# Design review: a minibinder for a Trypanosoma rhodanese domain-containing protein

The surface under review is mostly helical. It consists of a helix near the start of the target chain, the loops on either side of it, and a second helix near the chain's end. The target is a rhodanese domain-containing protein from Trypanosoma, and the sequence shown may be just one domain of it. The binder is a helical miniprotein of 91 residues.

Target sequence: MGQSTSYEELDRKRALNKFHMAALLKSKRSGKSENTFIVDVRDAFEVKRYGTIPFSVHIPSSEVRSAFRMSPTAFETKYKIRMPQASDKIVFFDQRHGRAATAVDVVEALGYRAATYFADGYNEWSKFTQGEQEEDL

Starting binder: MISREEAKEELREAAEFLEELIGEEIDLDNLELSDKVIDAYLEAINEGNYEFANVLAFVAYLFPDAEEISEYESVEEAIEYARETIEYLAQ

Structure prediction before any mutation:
Amino acid sequence: MGQSTSYEELDRKRALNKFHMAALLKSKRSGKSENTFIVDVRDAFEVKRYGTIPFSVHIPSSEVRSAFRMSPTAFETKYKIRMPQASDKIVFFDQRHGRAATAVDVVEALGYRAATYFADGYNEWSKFTQGEQEEDL
Amino acid sequence: MISREEAKEELREAAEFLEELIGEEIDLDNLELSDKVIDAYLEAINEGNYEFANVLAFVAYLFPDAEEISEYESVEEAIEYARETIEYLAQ
């Protein structure tokens, strides 16, 4: 079932599918979309075990609230990228989507106006980006 | 089930969403969707093949050879093209 909210509210919280992520990656590989951030909210063990999506920053879900309350200098020191501004787009992703959707709610409460999440999640991303002939993944 | 005009509007709306997402302008005024792309999209939607419909919308706007995908002989070939393209972008 899609969103039961208004179309405007849905657009601001619209979840991305793997094709949207691919479009974003294509743009970032050309050196564009610098004001759109991809955030992996999985824990460190998941990232180490499964890898991550290119151009993403790792901020475990337990750290999201404190991370987005930091000063810009503290954020950049810890995460090695500039801190997103309130108007920047932020795309959270998880192994599926539960922690990512929660992260959207957290940063919206902090004033971020353009946060969303990748609803297919890393599970679907990894299956789709691997060949049909790889069965031991 | 959707009409041909609804299919054209959905494809245009997908392009507008991508424009907003990536922060890059897609030339919607010069976006000449071939009748083959529109007809394939309409058929996919009306038969419930939403993965193929997503592939068509995705490729039509973001890849230089979008017209080539509209000539695919089967749904499986188009999906494999999209998968290989995404795999390349994910590297």
């Amino acid at each position: 079932m899609g969103q039961s909210t208004s179309y405007e509210e849905l657009d601001r919280k619209r979840a991305l599918n793997k094709f949207h992520m691919a479009a974003l990656l294509k743009s970032k590989r050309s050196g564009k979309s610098e004001n759109t951030f991809i955030v992996d909210v999985r824990d460190a063990f998941e990232v180490k075990r499964y890898g991550t999506i290119p151009f993403s920053v790792h901020i475990p879900s337990s750290e999201v609230r404190s991370a987005f309350r930091m000063s810009p200098t503290a954020f950049e020191t810890k995460y090695k990228i500039r801190m997103p501004q309130a108007s920047d787009k932020i795309v959270f992703f998880d192994q599926r989507h539960g922690r990512a959707a929660t992260a959207v709610d957290v940063v919206e409460a902090l004033g971020y106006r353009a946060a969303t999440y990748f609803a297919d999640g890393y599970n679907e991303w990894s299956k789709f980006t691997q060949g049909e002939q790889e069965e031991d993944l | 089930m959707i009409s041909r005009e609804e299919a054209k509007e959905e494809l245009r709306e997908a392009a507008e969403f991508l424009e907003e997402l990536i922060g890059e302008e897609i030339d919607l005024d010069n976006l000449e969707l071939s009748d083959k792309v529109i007809d394939a999209y309409l058929e996919a939607i009306n038969e419930g093949n939403y993965e193929f419909a997503n592939v068509l919308a995705f490729v039509a706007y973001l890849f230089p050879d979008a017209e080539e995908i509209s000539e695919y002989e089967s749904v499986e070939e188009a999906i494999e093209y999209a998968r290989e393209t995404i795999e390349y972008l994910a590297q």

All structures and effects on binding here are informed guesses from a structure prediction model, not measurements.

At the start, the binder's helix 1 lies against target Leu16, His20 and Ala23, and the loop after it reaches Ser27 and Lys32. Helix 3 covers target Phe19, Ala22 and Ala23, while helix 5 extends to Trp125, Phe128 and Thr129. Each round applies mutations to the parent, the best design up to that point, and is judged against it. All mutations are in the binder.

## Helix 3 and the loop after it

Round 1 combines V55L and A57Q, and is predicted to boost binding greatly. Both mutations lie in helix 3. Leu55 touches target Phe19, as the valine did, while position 57 has no lasting contact before or after. Nearby, binder Phe58 trades target Ala22 for His20, and binder Leu18 and Tyr61 both reach Ala23. Leucine's longer reach may seat the helix better on the aromatic ring, but neither mutation is tested alone. Both are carried forward in the new parent.

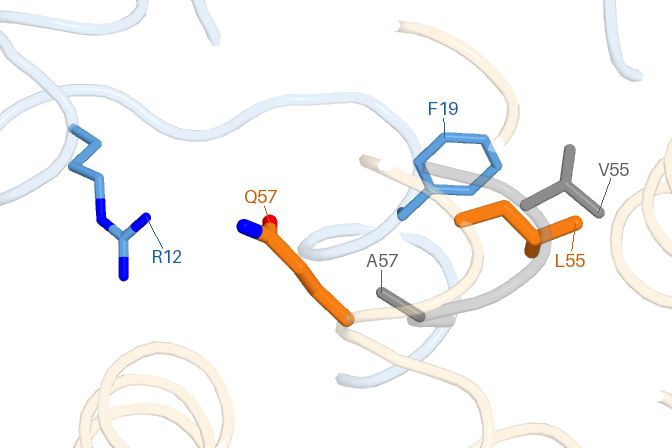
V55L and A57Q with target Arg12 and Phe19; old side chains are gray, new ones orange and target residues blue. These views use one predicted model apiece and draw its polar contacts as dashes; the discussion ignores those that don't recur across predictions.

Round 2 pairs F63K with A90I, and the predicted effect is strongly negative. In the loop after helix 3, Phe63 only grazes target Lys26, and the lysine replacing it makes no regular contact. In helix 5, Ile90 keeps the alanine's contacts with target Trp125 and Thr129 and adds Ala22. However, binder Leu62 loses Ala22 and Ala23, and Tyr61 loses its backbone hydrogen bond to Lys26. Either a positive charge near Lys26 or extra bulk at 90 could be disturbing helix 3. The parent stays.

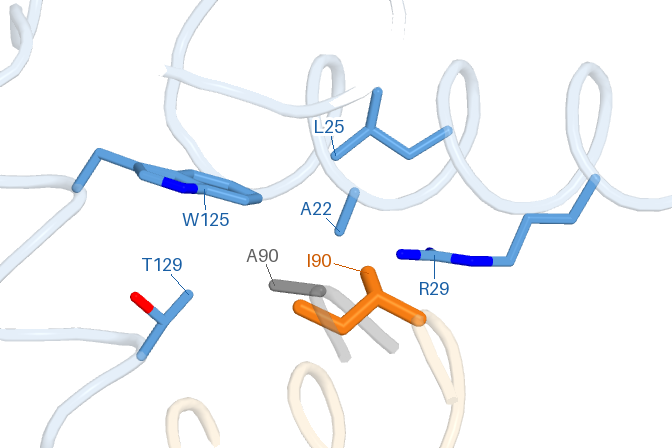
A90I with target Ala22, Leu25, Arg29, Trp125 and Thr129, the old binder overlaid on the new pose.

Round 3, L55I with F63M, is much less likely to bind, by the model. Ile55 still meets target Phe19, but binder Asn54 no longer does, and Met63 lacks the phenylalanine's faint contact with Lys26. Isoleucine branches next to the backbone, like the original valine, and may fit this helical site less well than leucine. Removing Phe63 is an equally open explanation, since round 2 also does so. Neither mutation is kept.

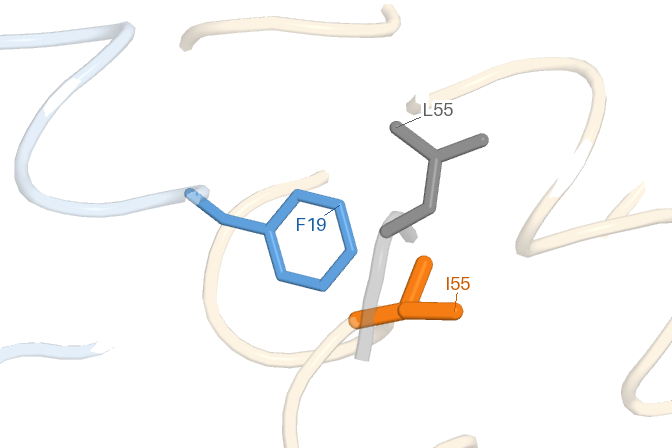
L55I beside target Phe19.

## The target's strands and its central helix

Round 4 introduces I2M and L21Y, which are predicted to weaken binding sharply. Position 2 stays clear of the target. In helix 1, Leu21 rests on target Leu16 and His20 and makes a backbone hydrogen bond to Thr36. Tyr21 keeps Leu16 and that bond but leaves His20 for Lys89, Val91 and Thr116, while binder Glu20 loses its backbone bond to Lys89. The ring touches more of the target, yet it may fit less well than leucine. The pair is dropped.

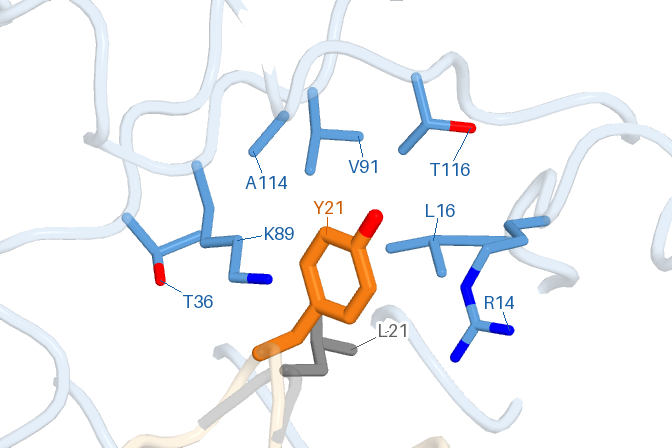
L21Y among target Arg14, Leu16, Thr36, Lys89, Val91 and Thr116.

Round 5 makes the single mutation T85E, which is predicted to strengthen binding. Thr85, in helix 5, has no regular partner on the target, whereas the longer, negatively charged glutamate forms a salt bridge with target Lys26. Binder Phe58 moves from Phe19 and His20 to Ala22 and Ala23, and Leu18 gains His20. The new charge pair probably outweighs the loss of binder Tyr61's backbone bond to the same lysine. This design, with Leu55, Gln57 and Glu85, becomes the parent.

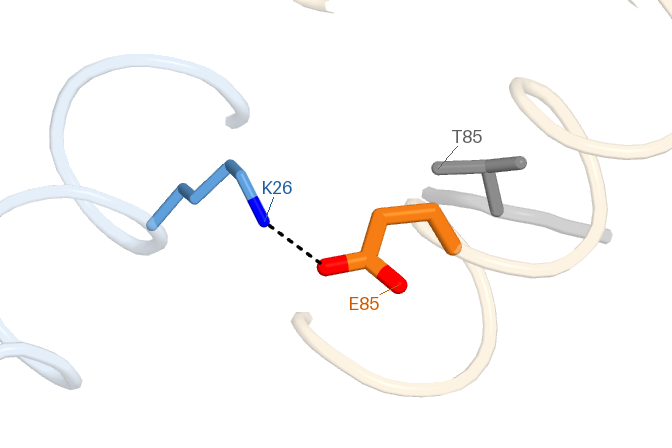
T85E beside target Lys26.

Round 6 tests F58Y and leaves predicted binding essentially unchanged. The helix 3 ring still covers target Ala22 and Ala23 and now also touches Phe19, while binder Glu51 loses Phe19. Small alanines leave room for a flat ring, and the added hydroxyl seems tolerated without finding a hydrogen-bond partner. The parent keeps Phe58.

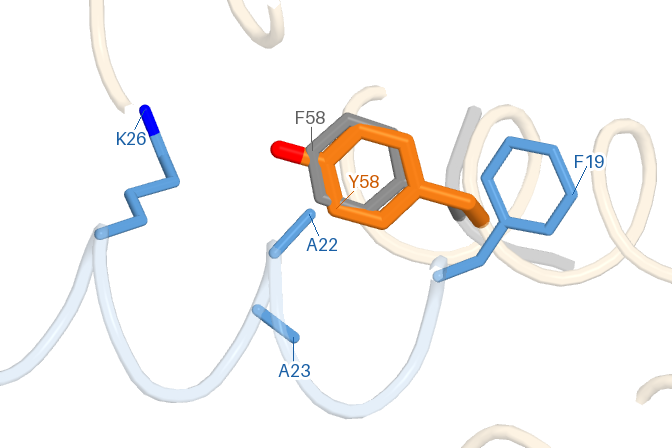
F58Y with target Phe19, Ala22, Ala23 and Lys26.

Round 7 combines N54E with F58Y and is predicted to diminish binding. In helix 3, Glu54 retains the asparagine's contacts with target Asn17 and Phe19 and adds a hydrogen bond to Asn17. Tyr58, however, now touches only Phe19, leaving both alanines. Since F58Y alone is neutral, the cost points to Glu54 or to the combination, and the new hydrogen bond evidently does not offset it. The parent is retained.

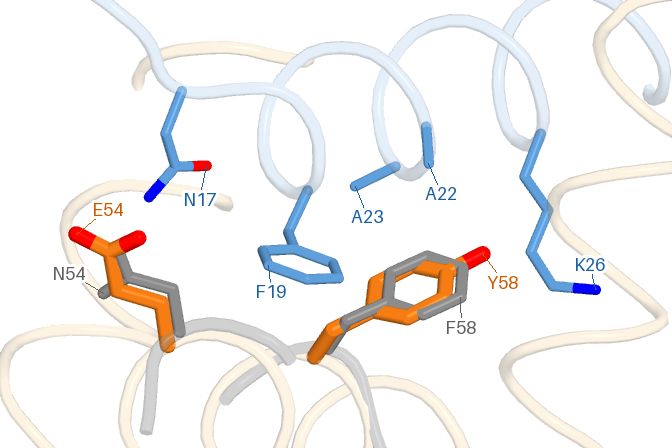
F58Y and N54E with target Asn17, Phe19, Ala22, Ala23 and Lys26.

In round 8, I45V and L62S have a negative predicted effect. Position 45, in helix 2, is off the interface. Leu62, at the end of helix 3, lies against target Lys26, which the small, polar serine hardly reaches. Binder Tyr61 also loses Ala23. A lysine's long hydrocarbon stem offers a greasy surface, and leucine is presumably better suited to covering it. Neither mutation is adopted.

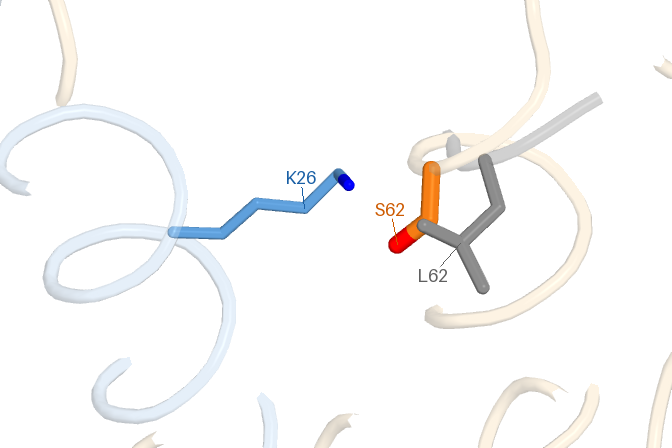
L62S beside target Lys26.

## Helix 1 and the neighboring helices

Round 9 brings L18D and E24S, and is predicted to diminish binding greatly. Leu18 in helix 1 covers target His20 and Ala23, but aspartate only brushes His20. In the following loop, Glu24 makes a hydrogen bond to target Ser27 and a salt bridge with Lys32, and serine keeps neither. The binder shifts on the target, with Leu21 losing His20 and Ile22 losing Ser27. A nonpolar contact and a polar anchor disappear together, so their costs cannot be separated. The parent stands.

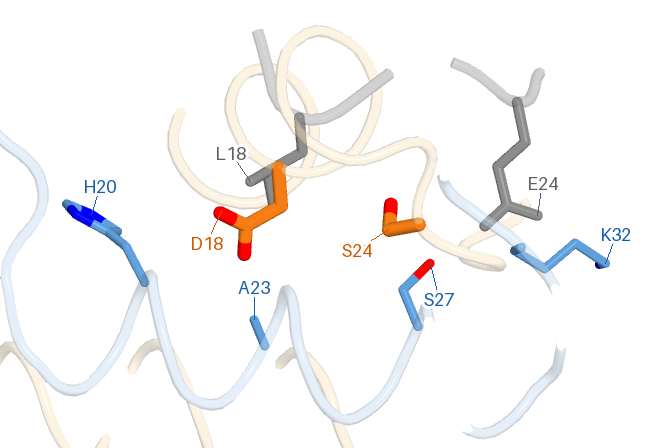
L18D and E24S with target His20, Ala23, Ser27 and Lys32.

Round 10 takes I45V alone, and the predicted effect is neutral. Neither side chain at this helix 2 position engages the target, and the interface is undisturbed. The result suggests that L62S accounts for the decline in round 8, supporting a nonpolar residue beside target Lys26. Ile45 stays in the parent.

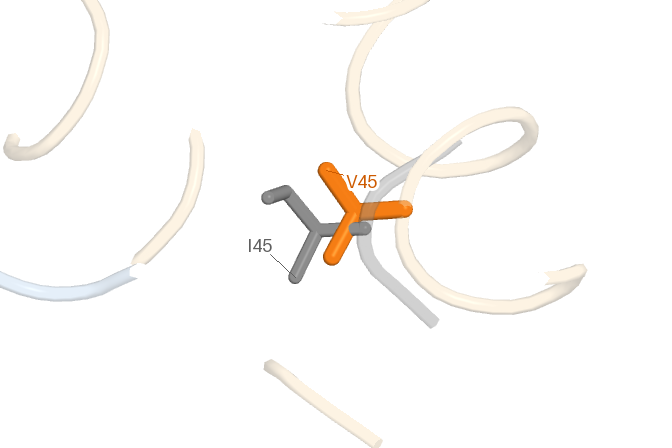
I45V, with no target residue close enough to be drawn.

Round 11, L21P with L89Y, is far less likely to bind, by the model. Pro21 still touches target Leu16 and His20, but the backbone hydrogen bond to Thr36 is gone. Proline constrains the backbone and may distort the end of helix 1. In helix 5, Leu89 nestles among target Ala22, Leu25, Lys26 and Arg29, whereas tyrosine keeps only the backbone bond to Arg29. The binder settles in a different position, and its Phe17 and Leu18 both leave His20. Either mutation could be responsible, and both are discarded.

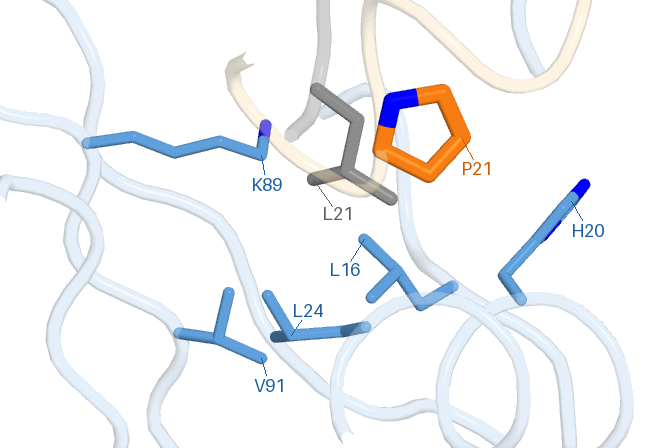
L21P with target Leu16, His20, Leu24, Lys89 and Val91.

For round 12, N54S and L55F, the predicted effect is large and negative. Both new helix 3 residues touch target Phe19, but Ser54 gives up Asn17. Binder Phe58 slides from Ala22 toward Phe19 and His20, Leu18 loses His20, and Glu51 loses its close fit against Lys18. A second aromatic ring at Phe19 may crowd the helix, though the shorter residue at 54 could also matter. The parent is unchanged.

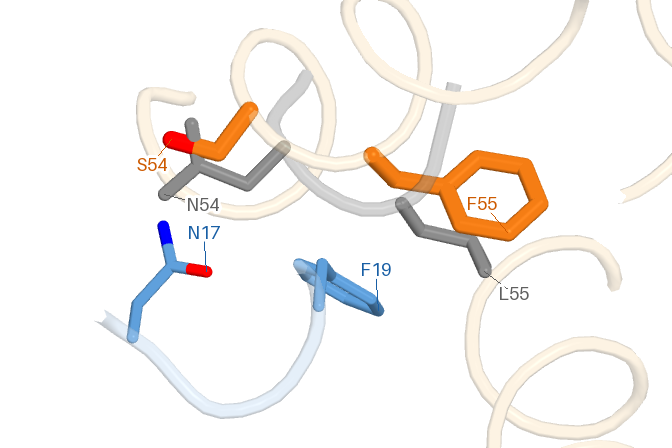
N54S and L55F with target Asn17 and Phe19.

Round 13 joins L18N and E87M, and is predicted to weaken binding substantially. Asn18 makes only glancing contact with target His20 and Ala23. In helix 5, Met87 reaches target Thr129 and Gly131, where glutamate merely skims Phe128. Binder Glu24 loses its salt bridge with Lys32, and Glu51 pulls back from Lys18 and Phe19. As in round 9, a polar residue at 18 fails to cover what leucine covers, which is a plausible cause, although it is not isolated. Neither mutation goes forward.

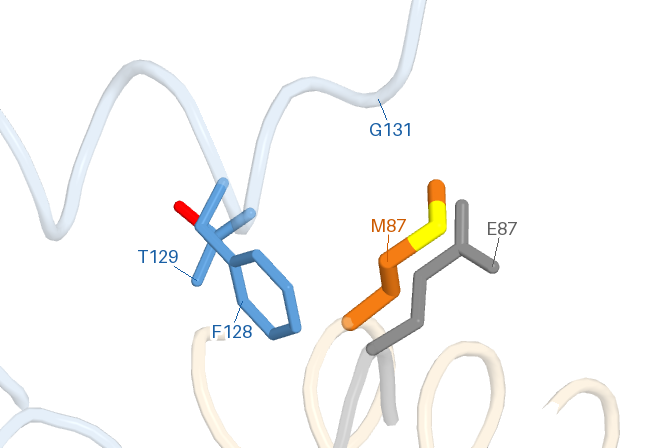
E87M with target Phe128, Thr129 and Gly131.

## The charged rim, helix 5 and nearby positions

Round 14 applies E51L and E85R, and the design is much less likely to bind, by the model. Glu51 in helix 3 forms a salt bridge with target Lys18, despite sitting near the like-charged Glu124. Leucine keeps only the contact with Phe19. Arg85 replaces the salt bridge to target Lys26 with a positive charge beside it. The binder changes position, and its Phe58 leaves Ala22 and Ala23. Together with round 5, this suggests that Lys26 favors an acidic partner, while the share due to E51L is unknown. Both glutamates stay.

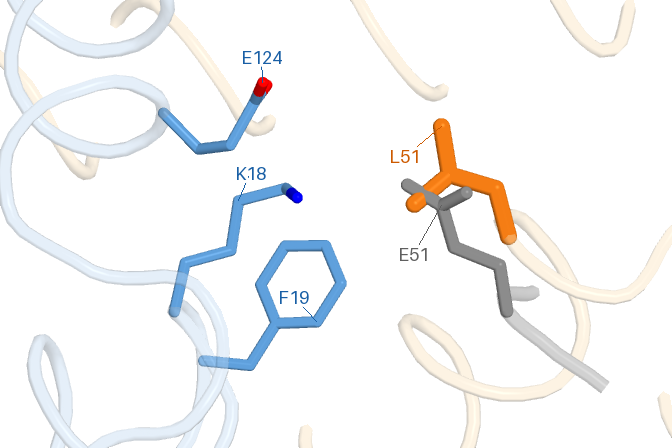
E51L with target Lys18, Phe19 and Glu124.

Round 15, N54E with A66L, is predicted to weaken binding. Glu54 touches target Asn17 and Phe19, this time without the hydrogen bond, and position 66 in helix 4 remains away from the target. Binder Leu18 loses His20 and Glu51 loses Phe19. Glu54 has now appeared in two designs that fall behind the parent, hinting that a charge suits this spot less well than a neutral amide. The parent is kept.

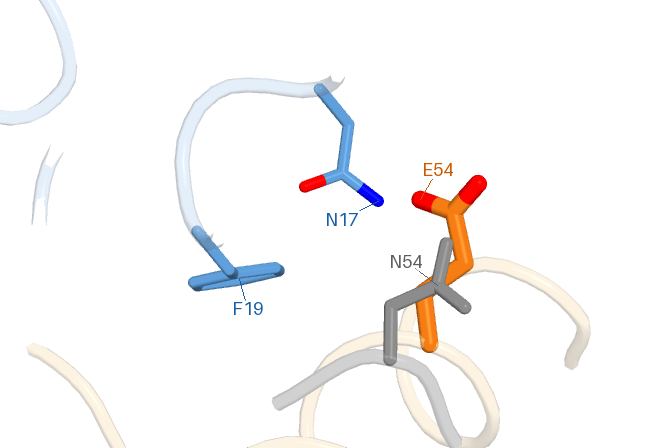
N54E with target Asn17 and Phe19.

Round 16 introduces L21W and A90F, with a negative predicted effect. Like tyrosine earlier, Trp21 leaves target His20 and spreads over Lys89, Val91 and Thr116, here adding Ala114 and Ala115. Phe90 extends from target Trp125 to Lys18, Ala22, Leu25 and Phe128. Meanwhile, binder Ile22 loses Ser27, Ile86 loses Ala22, and Leu89 loses its side-chain fit against Arg29. The large rings appear to win contacts at their neighbors' expense, and they are not retained.

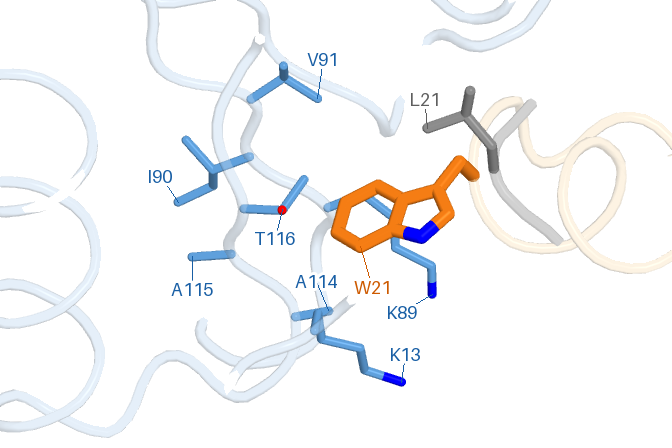
L21W with target Lys13, Lys89, Ile90, Val91, Ala114, Ala115 and Thr116.

Round 17 makes I86L and A90L in helix 5, and is predicted to diminish binding. Ile86 spans target Phe19, Ala22 and Phe128, but leucine reaches only Phe19 and Ala22. Leu90 picks up Phe128 alongside Trp125, while binder Leu89 draws away from Leu25 and Arg29. Every larger residue tried at 90 accompanies lost contacts elsewhere, so alanine may let the helix sit closer, though a second mutation is always present. The parent stays.

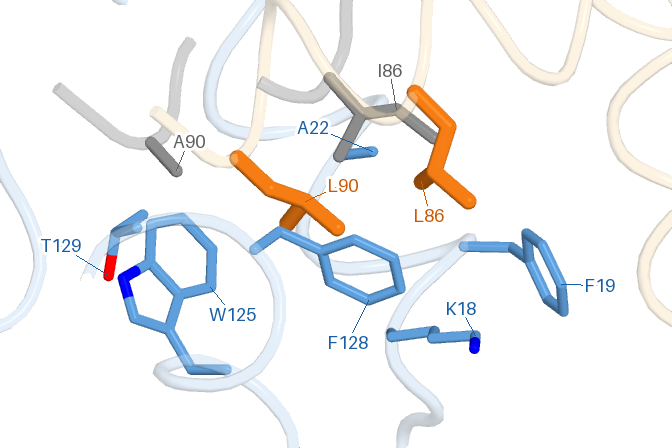
A90L and I86L with target Lys18, Phe19, Ala22, Trp125, Phe128 and Thr129.

Round 18, N54Y with I86F, is less likely to bind, by the model. Tyr54 keeps target Phe19 but loses Asn17. Phe86 holds Phe19 and Ala22 and exchanges Phe128 for Ala23. Thus neither replacement at 86 links the two target helices as isoleucine does. That may contribute, although binder Ala90 now touches Phe128 and the change at 54 could also carry the cost. Both mutations are left out.

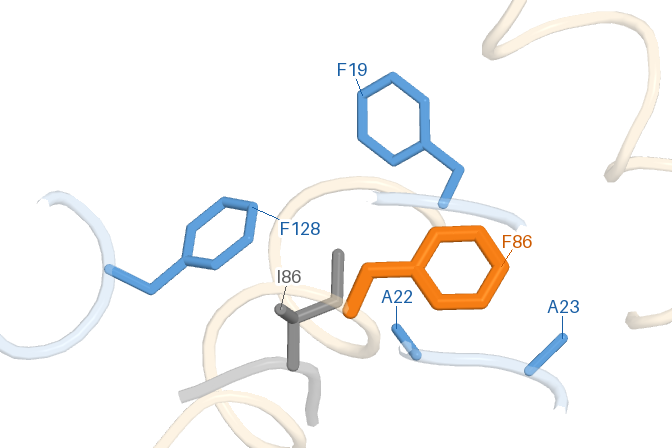
I86F with target Phe19, Ala22, Ala23 and Phe128.

Round 19 tests P64A, and predicted binding is about the same. The position lies in the loop after helix 3, and neither residue has a lasting contact with the target. The proline's rigidity seems unnecessary here, but removing it brings no benefit, so the parent keeps it.

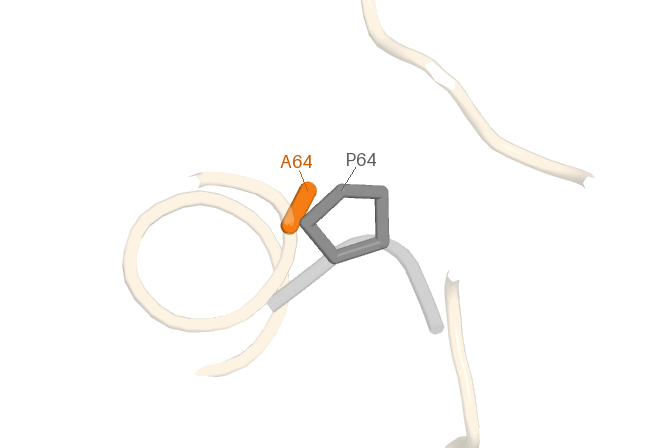
P64A, with no target residue near enough to be shown.

## What this surface favors

The best design is the one from round 5, carrying V55L, A57Q and T85E. It is predicted to bind much more strongly than the starting binder, and its interface is modelled with confidence.

Final binder: MISREEAKEELREAAEFLEELIGEEIDLDNLELSDKVIDAYLEAINEGNYEFANLLQFVAYLFPDAEEISEYESVEEAIEYAREEIEYLAQ

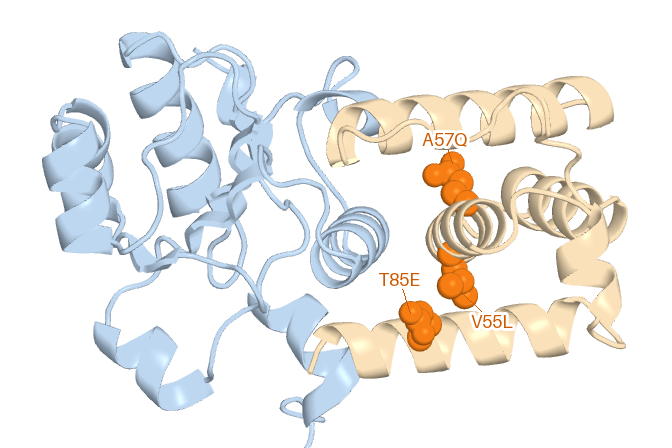
The whole final complex, with the target pale blue, the binder pale orange and the side chains that differ from the start as orange spheres.

The predictions favor a close nonpolar fit along the target's first helix. On the binder, that means Phe17, Leu18 and Leu21 around target His20, Leu55 against Phe19, and phenylalanine or tyrosine at 58 over Ala22 and Ala23. Leu62 covers the stem of target Lys26, and Leu89 fills the space among Ala22, Leu25, Lys26 and Arg29. Ile86 connects target Phe19 to Phe128, with a small Ala90 beside Trp125 and a neutral Asn54 beside Asn17.

Around this core, the predictions favor acidic partners for the target's lysines. Binder Glu85 opposite Lys26 has the clearest support, because it is tested alone. Glu51 opposite Lys18 and Glu24 opposite Lys32 fit the same pattern, although that evidence comes from paired mutations, as it does for most of the core.

The changes to avoid, by these predictions, are small polar residues at binder positions 18 and 62, proline or large rings at 21, extra bulk at 89 and 90, and positive charge near target Lys26. Phe63 is also prudent to keep, despite its faint contact. Conservative changes at 45 and 64 make little difference. Overall, the model prefers side chains that fit without displacing their neighbors to larger ones that simply touch more of the target.